The target is a glutaredoxin domain-containing protein from Bacillota.

Target sequence: MKKVIIYTQETCPPCHAEKLWFNENGIEYEERDIRKNDQYLQELIELGAAATPATIIQAENSEEVILGFDQAKLAQVLGV

Starting antibody Fv, numbered sequentially along each chain: VH: QVQLVQSGAEVKKPGASVKVSCKASGYTFKHDDIHWVRQAPGQGLEWMGNIFLVLGFTNYAEKFKNRVTMTRDTSISTAYMELSRLRSDDTAVYYCARDDVDDGLAYWGQGTLVTVSS VL: DIVMTQSPLSLPVTPGEPASISCRSSQNLLDVDGYSSLEWYLQKPGQSPQLLIYKVSNRFSGVPDRFSGSGSGTDFTLKISRVEAEDVGVYYCFQLHASSFTFGQGTKVEIK

This is the structural model for those sequences.
């Protein structure tokens, strides 16, 4: 079972779009709001992300980092 | 006491660009967003986009994304909005507004009238 | 984009009487956390907009309790229990839900 983490801001339109897409496809996720937690902001910086949303998908032996709301890649990695 | 003070009115010709500034006083903003909202004469409010001040991340309304650039200089607590390839229907008052983490757009600049005429 | 439709567009009022402004969205605004990011703003004549209500029903600091917001899904309402002369201006709803952030077209409130 894959673990999904999304780094977000409430003032980020594509973040809202990605969360709605996750909900529509029954994808559970952990939200990390970078405006509300300085540790999450630091984690985003360490990922080298240039924007929100940033999504981490973790499986037993793999990790994918997806930058922006890339619906096609998210669907491919999550098998939906 | 946070105040947002915008640059003065501008008159431009079609095809030109305009850059409006928005300076925060009484506080150095860091984790806030600045939003830009415009209002054509006699019309309603139109959201243009925002910028996350600490990292400079921007989100633009689709209508403006090919003509607008939002930037900031955190060392002087100033945000900027530049709109290029101006047309007469870009005549409007341009507002900056600060989004607080817990509230909506609680603080607004005084507005900057940009007039585009031939 | 989510279209926000306000009704009425013009609302003449008598001081002391209640007023009600409707805002309808083209899409359901319910976020995954069970809340809706729907805000109300007032622009008094010659002034910048000012925040009244955030997240449907929370009054911003300093806003009189005669202002209240309610609603869910696609239908939202701003009520003024007893209109005062200082309440004149244009009222806007604003949504921060999905891939775009949009204002309603405004409701002009004026004393008749």
């Amino acid at each position: 079972m894959k673990k999904v983490i999304i780094y977000t801001q409430e003032t980020c339109p594509p973040c809202h779009a990605e969360k709605l897409w996750f909900n529509e496809n029954g994808i559970e996720y952990e939200e990390r709001d970078i405006r509300k937690n300085d540790q999450y902001l630091q984690e985003l910086i360490e990922l080298g992300a240039a924007a929100t949303p940033a999504t981490i998908i973790q499986a037993e032996n793999s990790e994918e980092v997806i930058l922006g709301f890339d619906q096609a890649k998210l669907a491919q990695v999550l098998g939906v | 006491q946070v105040q947002l003070v915008q640059s003065g009115a501008e008159v431009k010709k079609p095809g030109a660009s305009v850059k409006v500034s928005c300076k925060a006083s009484g506080y150095t903003f860091k984790h806030d967003d600045i939003h830009w909202v415009r209002q054509a004469p006699g019309q309603g409010l139109e959201w243009m986009g925002n910028i996350f001040l600490v990292l400079g991340f921007t989100n633009y309304a689709e209508k403006f994304k090919n003509r607008v650039t939002m930037t900031r200089d955190t060392s002087i607590s100033t945000a900027y909005m530049e709109l290029s390839r101006l047309r007469s229907d870009d005549t409007a008052v341009y507002y900056c507004a600060r989004d607080d983490v817990d509230d909506g757009l609680a603080y607004w600049g005084q507005g900057t009238l940009v007039t585009v005429s031939s | 984009d989510i279209v926000m439709t306000q009704s009425p567009l013009s609302l003449p009022v008598t001081p002391g009487e209640p007023a009600s402004i409707s805002c309808r969205s083209s899409q359901n605004l319910l976020d995954v956390d069970g809340y809706s990011s729907l805000e109300w703003y007032l622009q008094k004549p010659g002034q910048s907009p000012q925040l009244l209500i955030y997240k449907v029903s929370n009054r911003f600091s300093g806003v009189p309790d005669r202002f209240s917001g309610s609603g869910s899904g696609t239908d939202f309402t701003l009520k003024i229990s007893r209109v005062e002369a200082e309440d004149v201006g244009v009222y806007y709803c604003f949504q921060l839900h999905a891939s775009s952030f949009t204002f309603g077209q405004g409701t002009k409130v004026e004393i008749k």

Every structure and binding effect here is a computer prediction, not a measurement.

## Mutant 1: Heavy-chain 31 and 52

Heavy-chain His31 grazes target Arg35, Asp38 and Leu41, while heavy-chain Phe52 rests against target Gln9, Ile34, Arg35 and Leu41. Gain, loss or no change from His31Lys/Phe52Asn?

Result: A large predicted loss. No reliable bound structure emerges. Removing the aromatic ring is a plausible cause, though the edits are not separated.

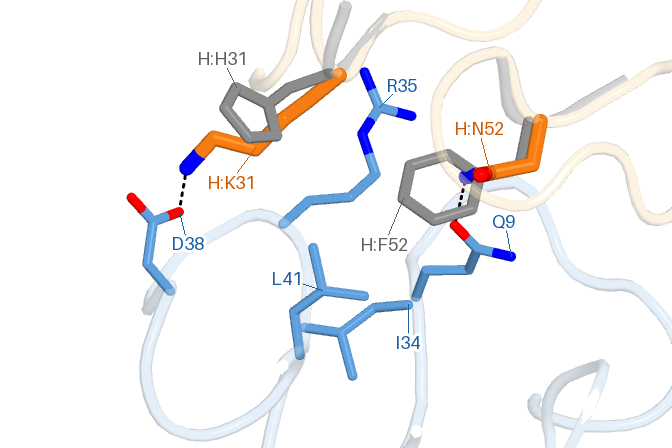
Heavy-chain His31Lys/Phe52Asn, with old side chains gray, new ones orange, and target Gln9, Ile34, Arg35, Asp38 and Leu41 blue. In every panel, a dashed line is a polar contact in that particular model; the text follows the consensus of the predictions, so the two can differ.

## Mutant 2: Two CDR-H2 rings

Near heavy-chain Phe52, Phe57 covers target Leu44, Ala50, Ala51 and Thr52. Is binding preserved in the Phe52Trp/Phe57Ile variant?

Result: No, predicted binding is sharply reduced. The antibody cannot be placed with confidence, so no contacts show which edit is responsible.

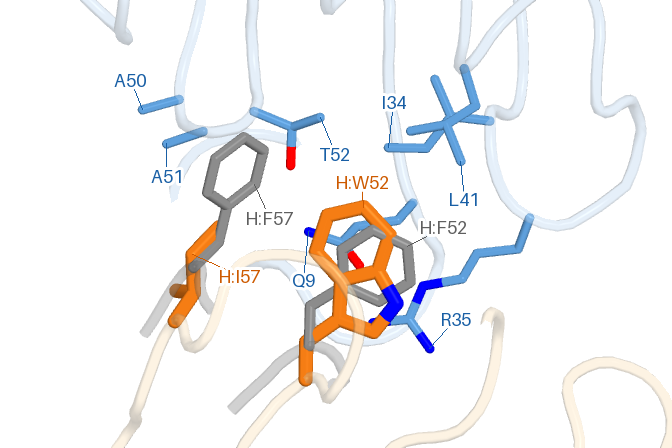
Heavy-chain Phe52Trp/Phe57Ile beside target Ile34, Arg35, Leu41, Ala50 and Ala51.

## Mutant 3: CDR-H3 and CDR-L1

Heavy-chain Asp100 only brushes target Arg35, and light-chain Tyr35 has no lasting target contact. Which way does heavy-chain Asp100Glu/light-chain Tyr35Lys shift affinity?

Result: Upward; predicted affinity rises, and this becomes the running best. Heavy-chain Glu100 makes a backbone hydrogen bond to target Arg35, although heavy-chain His35 leaves target Thr11. The new bond may explain the gain, but light-chain Lys35, still off the interface, could contribute indirectly.

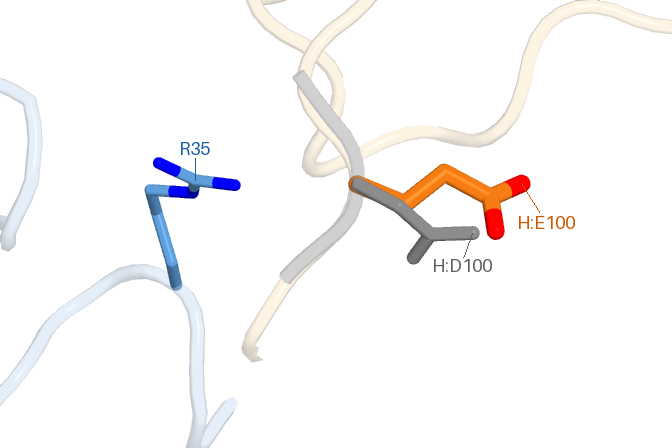
Heavy-chain Asp100Glu beside target Arg35.

## Mutant 4: Heavy-chain 32 and 57

Heavy-chain Asp32 has no stable target contact, while Phe57 still lies on the patch around target Ala50. Gain, loss or no change from Asp32Glu/Phe57Ile?

Result: A predicted gain, and both edits join the running best. In the heavy chain, Glu32 stays off the target, Ile57 keeps only target Ala50 and Ala51, and His35 regains target Thr11. A smaller hydrophobic side chain seems sufficient for these alanines, which points to Phe52Trp as the trouble in mutant 2.

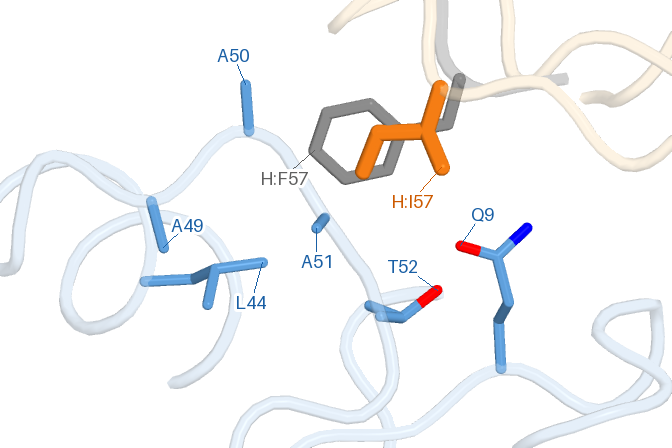
Heavy-chain Phe57Ile beside target Leu44, Ala50, Ala51 and Thr52.

## Mutant 5: Histidine at 52

Heavy-chain Phe52 sits among target Gln9, Ile34, Arg35 and Leu41. Is binding preserved with Phe52His alone?

Result: No, predicted binding is greatly reduced. The histidine merely skims target Gln9, Ile34 and Leu41. Heavy-chain Asp33 and Glu100 lose hydrogen bonds, though heavy-chain His31 gains contacts with target Ile34 and Asp38. A smaller, more polar ring probably fills this largely hydrophobic site poorly.

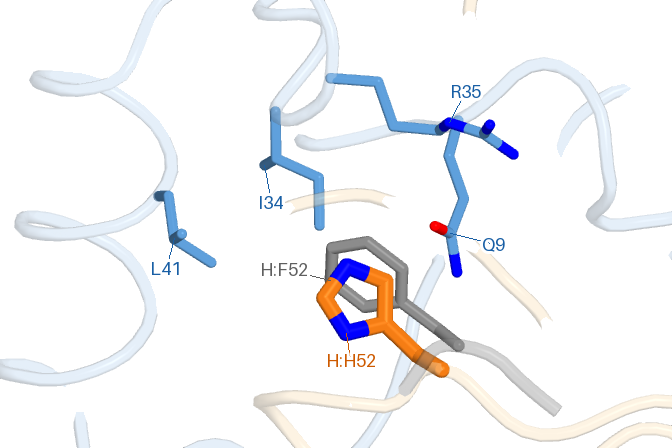
Heavy-chain Phe52His beside target Gln9, Ile34, Arg35 and Leu41.

## Mutant 6: Light-chain 31 and 99

Light-chain Asp31 lightly touches target His16, and light-chain Ser99 grazes target Pro13 and Ala17. Which way does Asp31Tyr/Ser99Ala shift affinity?

Result: Downward; predicted affinity drops. The tyrosine leans on target His16 and hydrogen-bonds to it, while the alanine remains marginal. However, light-chain Val32 loses target Lys19 and Leu20, and light-chain Lys55 nears the like-charged target Lys36. Accommodating the bulky ring may displace its neighbors.

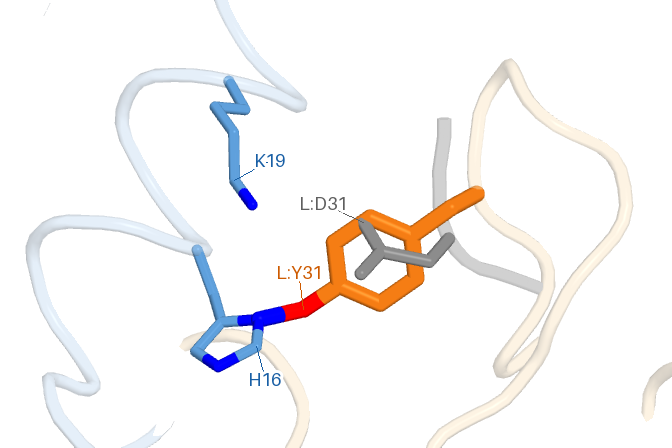
Light-chain Asp31Tyr beside target His16 and Lys19.

## Mutant 7: Heavy-chain 54 and 59

Heavy-chain Val54 just reaches target Leu41, and heavy-chain Asn59 rests on target Pro13. Gain, loss or no change from Val54Ile/Asn59Asp?

Result: A predicted loss. The isoleucine settles onto target Leu41 and the aspartate adds target Pro14, but hydrogen bonds to target Gln9 and Arg35 disappear elsewhere. Extra packing may not repay those losses, or the cost of a charge beside nonpolar prolines.

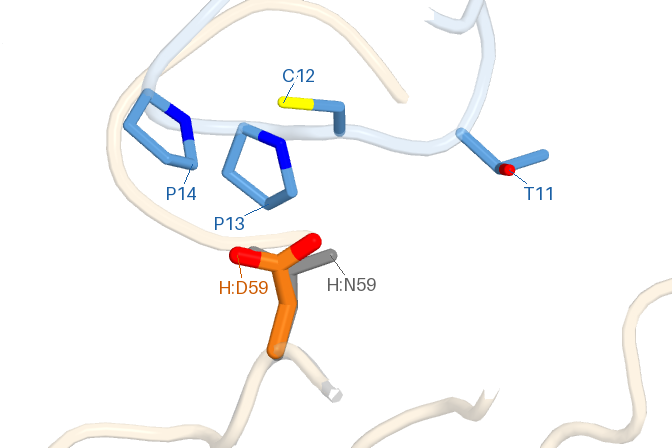
Heavy-chain Asn59Asp beside target Thr11, Cys12, Pro13 and Pro14.

## Mutant 8: CDR-H2 and CDR-L3

Heavy-chain Ile57 meets target Ala50 and Ala51, and light-chain Phe101 lies against target Thr11, Pro13 and His16. Is binding preserved with heavy-chain Ile57Leu/light-chain Phe101Trp?

Result: No, it is predicted to weaken. The leucine keeps both alanines, but the tryptophan loses target His16, and light-chain Leu96 and His97 lose their backbone hydrogen bonds to that residue. The larger ring may push CDR-L3 out of place.

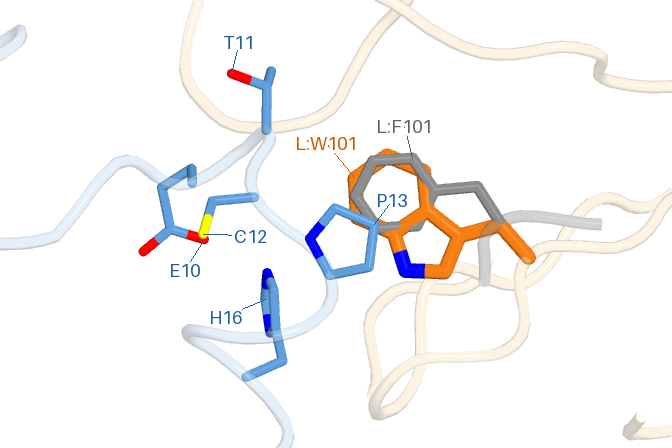
Light-chain Phe101Trp beside target Thr11, Pro13 and His16.

## Mutant 9: Heavy-chain 33 and 55

Heavy-chain Asp33 hydrogen-bonds to target Gln9 and Thr11 and forms a salt bridge with target Arg35. Heavy-chain Leu55 contacts target Leu41 and Ile45. Which way does Asp33Glu/Leu55Phe shift affinity?

Result: Downward; predicted affinity drops steeply. The glutamate keeps the hydrogen bonds but loses the salt bridge, perhaps because it is too long. The phenylalanine moves from target Leu41 toward Leu44, Ala50 and Ala51, apparently crowding heavy-chain Ile57. Either edit could be costly.

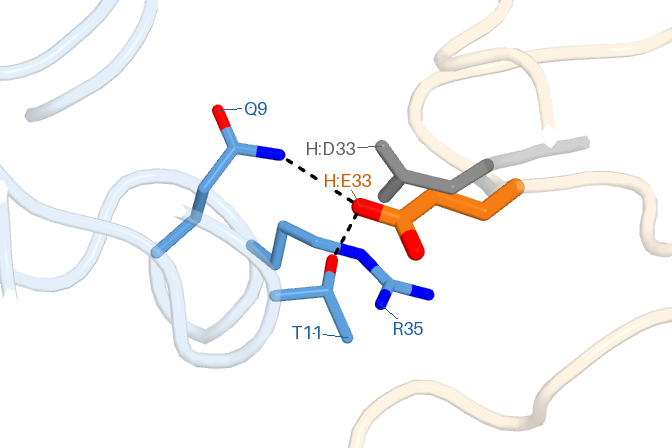
Heavy-chain Asp33Glu beside target Gln9, Thr11 and Arg35.

## Mutant 10: Heavy-chain 52 and 59

Heavy-chain Phe52 occupies the site by target Ile34 and Leu41, and heavy-chain Asn59 touches target Pro13. Gain, loss or no change from Phe52Tyr/Asn59Pro?

Result: A large predicted loss. Both positions keep their partners, so their own contacts do not explain it. Heavy-chain Asp33 and Glu100 lose hydrogen bonds to target Gln9 and Arg35, hinting that the added hydroxyl or rigid proline disturbs the fit.

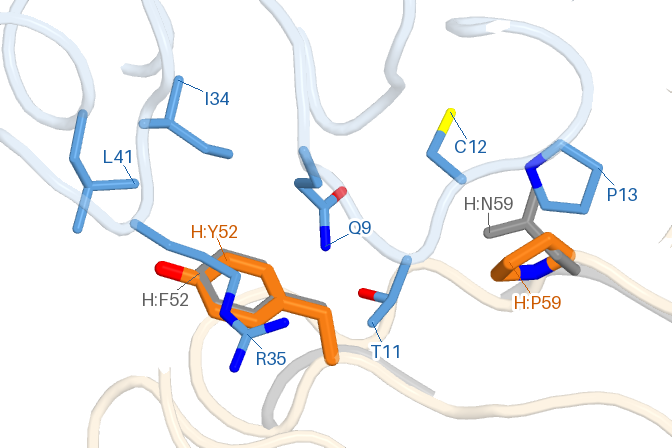
Heavy-chain Phe52Tyr/Asn59Pro beside target Gln9, Pro13, Ile34, Arg35 and Leu41.

## Mutant 11: Heavy-chain 52 and 55

Heavy-chain Phe52 and Leu55 both press on target Leu41, which lies in a helix. Is binding preserved in the Phe52Asn/Leu55Phe variant?

Result: No, predicted binding is far weaker, with no trustworthy model of the complex. As in mutant 1, a small polar asparagine probably cannot replace the ring, though Leu55Phe may add to the damage.

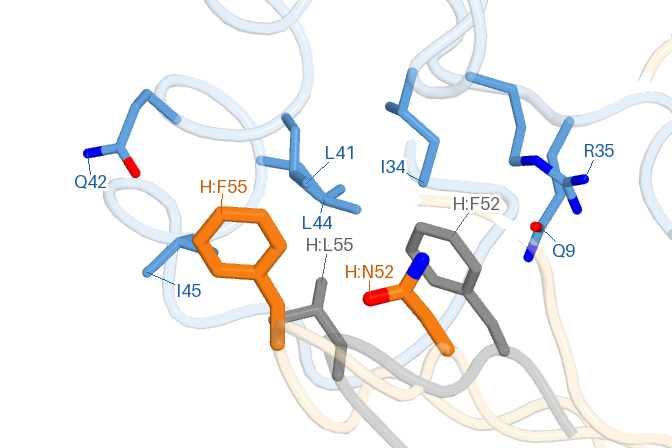
Heavy-chain Phe52Asn/Leu55Phe beside target Ile34, Arg35, Leu41, Leu44 and Ile45.

## Mutant 12: Glycine in CDR-L3

Light-chain Ser100 makes only glancing contact with target Pro13. Which way does Ser100Gly shift affinity?

Result: Upward; predicted affinity rises, and the edit enters the running best. The glycine is just as peripheral, but light-chain Asp31 now packs against target His16 and hydrogen-bonds to it. Some contacts go, including the backbone bond from light-chain Leu96 to that histidine. Glycine's flexibility may let the light-chain loops settle more comfortably.

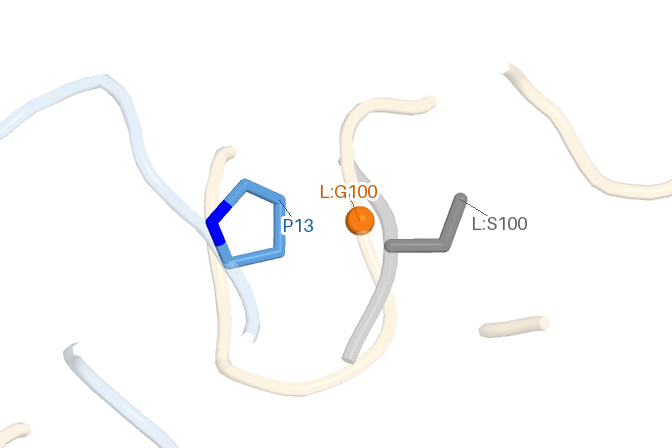
Light-chain Ser100Gly beside target Pro13.

## Mutant 13: CDR-H1 and CDR-L3

Heavy-chain Asp33 pairs its charge with target Arg35, and light-chain Leu96 sits against target Pro13 and His16. Gain, loss or no change from heavy-chain Asp33Asn/light-chain Leu96Val?

Result: A large predicted loss. The neutral asparagine still hydrogen-bonds to target Gln9 and Thr11 but cannot form the salt bridge, and the shorter valine loses steady contact. The echo of mutant 9 suggests that the bridge matters, though neither mutant isolates it.

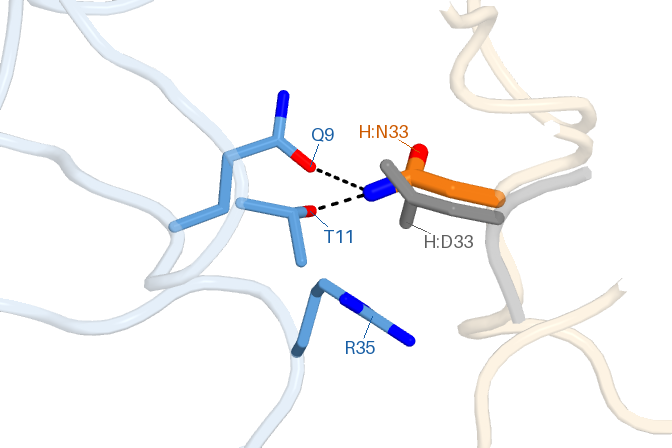
Heavy-chain Asp33Asn beside target Gln9, Thr11 and Arg35.

## Mutant 14: Position 31 in both chains

Heavy-chain His31 now contacts target Arg35 and hydrogen-bonds to target Asp38. Light-chain Asp31 bonds to target His16 but lies near the like-charged target Glu10. Is binding preserved with heavy-chain His31Lys/light-chain Asp31Asn?

Result: Yes, predicted binding is essentially preserved, and the running best stays as it is. The lysine keeps target Arg35 and forms a salt bridge with target Asp38. The asparagine removes the repulsion but nearly lets go of target His16, so gains and losses may cancel. This also points to Phe52Asn as the problem in mutant 1.

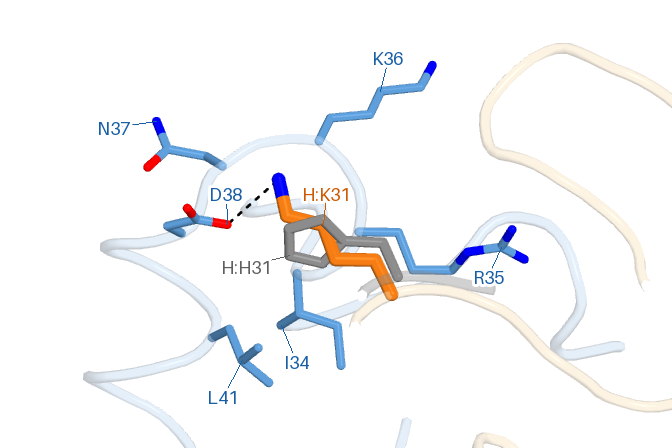
Heavy-chain His31Lys beside target Arg35 and Asp38.

## Mutant 15: Larger rings in both chains

Heavy-chain Phe52 holds its site by target Ile34 and Leu41, and light-chain Leu96 touches target Pro13 and His16. Which way does heavy-chain Phe52Trp/light-chain Leu96Tyr shift affinity?

Result: Downward; predicted affinity falls sharply. The tryptophan keeps the same partners, while the tyrosine swings to target Glu10. Heavy-chain Asp33 and Asn50 lose hydrogen bonds to target Gln9 and Thr11, respectively. Extra bulk at either position may pry these polar contacts apart.

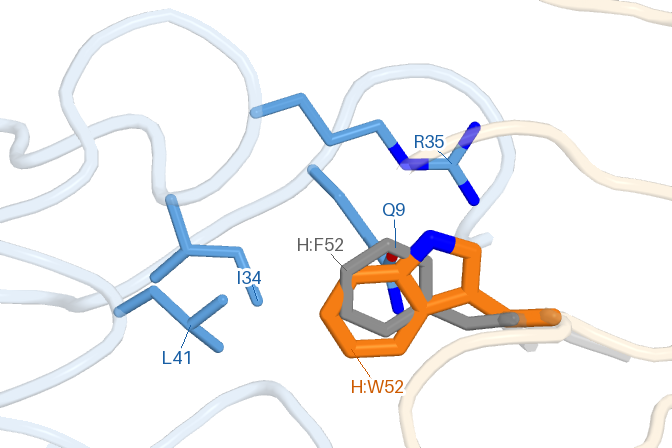
Heavy-chain Phe52Trp beside target Gln9, Ile34, Arg35 and Leu41.

## What the predictions favor

The overall best is mutant 12, carrying heavy-chain Asp32Glu/Phe57Ile/Asp100Glu and light-chain Tyr35Lys/Ser100Gly. It is predicted to bind far better than the start, with a confidently modelled interface.

Final sequence: VH: QVQLVQSGAEVKKPGASVKVSCKASGYTFKHEDIHWVRQAPGQGLEWMGNIFLVLGITNYAEKFKNRVTMTRDTSISTAYMELSRLRSDDTAVYYCARDEVDDGLAYWGQGTLVTVSS VL: DIVMTQSPLSLPVTPGEPASISCRSSQNLLDVDGKSSLEWYLQKPGQSPQLLIYKVSNRFSGVPDRFSGSGSGTDFTLKISRVEAEDVGVYYCFQLHASGFTFGQGTKVEIK

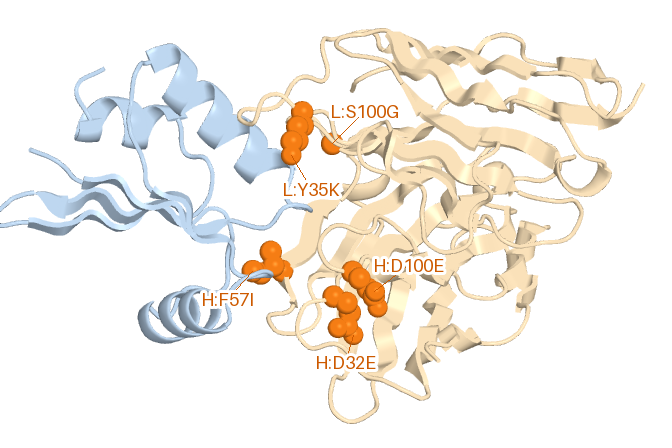
The final complex, with the target pale blue, the binder pale orange and side chains changed from the start as orange spheres.

Above all, the predictions favor phenylalanine at heavy-chain 52, against target Gln9, Ile34, Arg35 and Leu41. Every mutant with asparagine, histidine, tyrosine or tryptophan there fares far worse, though only histidine is tested alone. Nearby, medium-sized hydrophobic side chains appear to suit: heavy-chain Leu55 on target Leu41 and Ile45, and heavy-chain Ile57 on target Ala50 and Ala51.

They also favor acids facing the target's basic loop. Heavy-chain Asp33 and Asp99 pair with target Arg35, heavy-chain Glu100 adds a backbone hydrogen bond, and heavy-chain Asp102 pairs with target Lys36. At heavy-chain 33, both aspartate's charge and its short reach seem important.

In the light chain, the favored arrangement has Leu96 and Phe101 against target Pro13, Lys55 paired with target Glu10, and a flexible glycine at 100. The predictions discourage larger rings at light-chain 31, 96 and 101 or heavy-chain 55, though each is tested alongside another edit. On this target, a new contact seems worth little if it unsettles those already in place.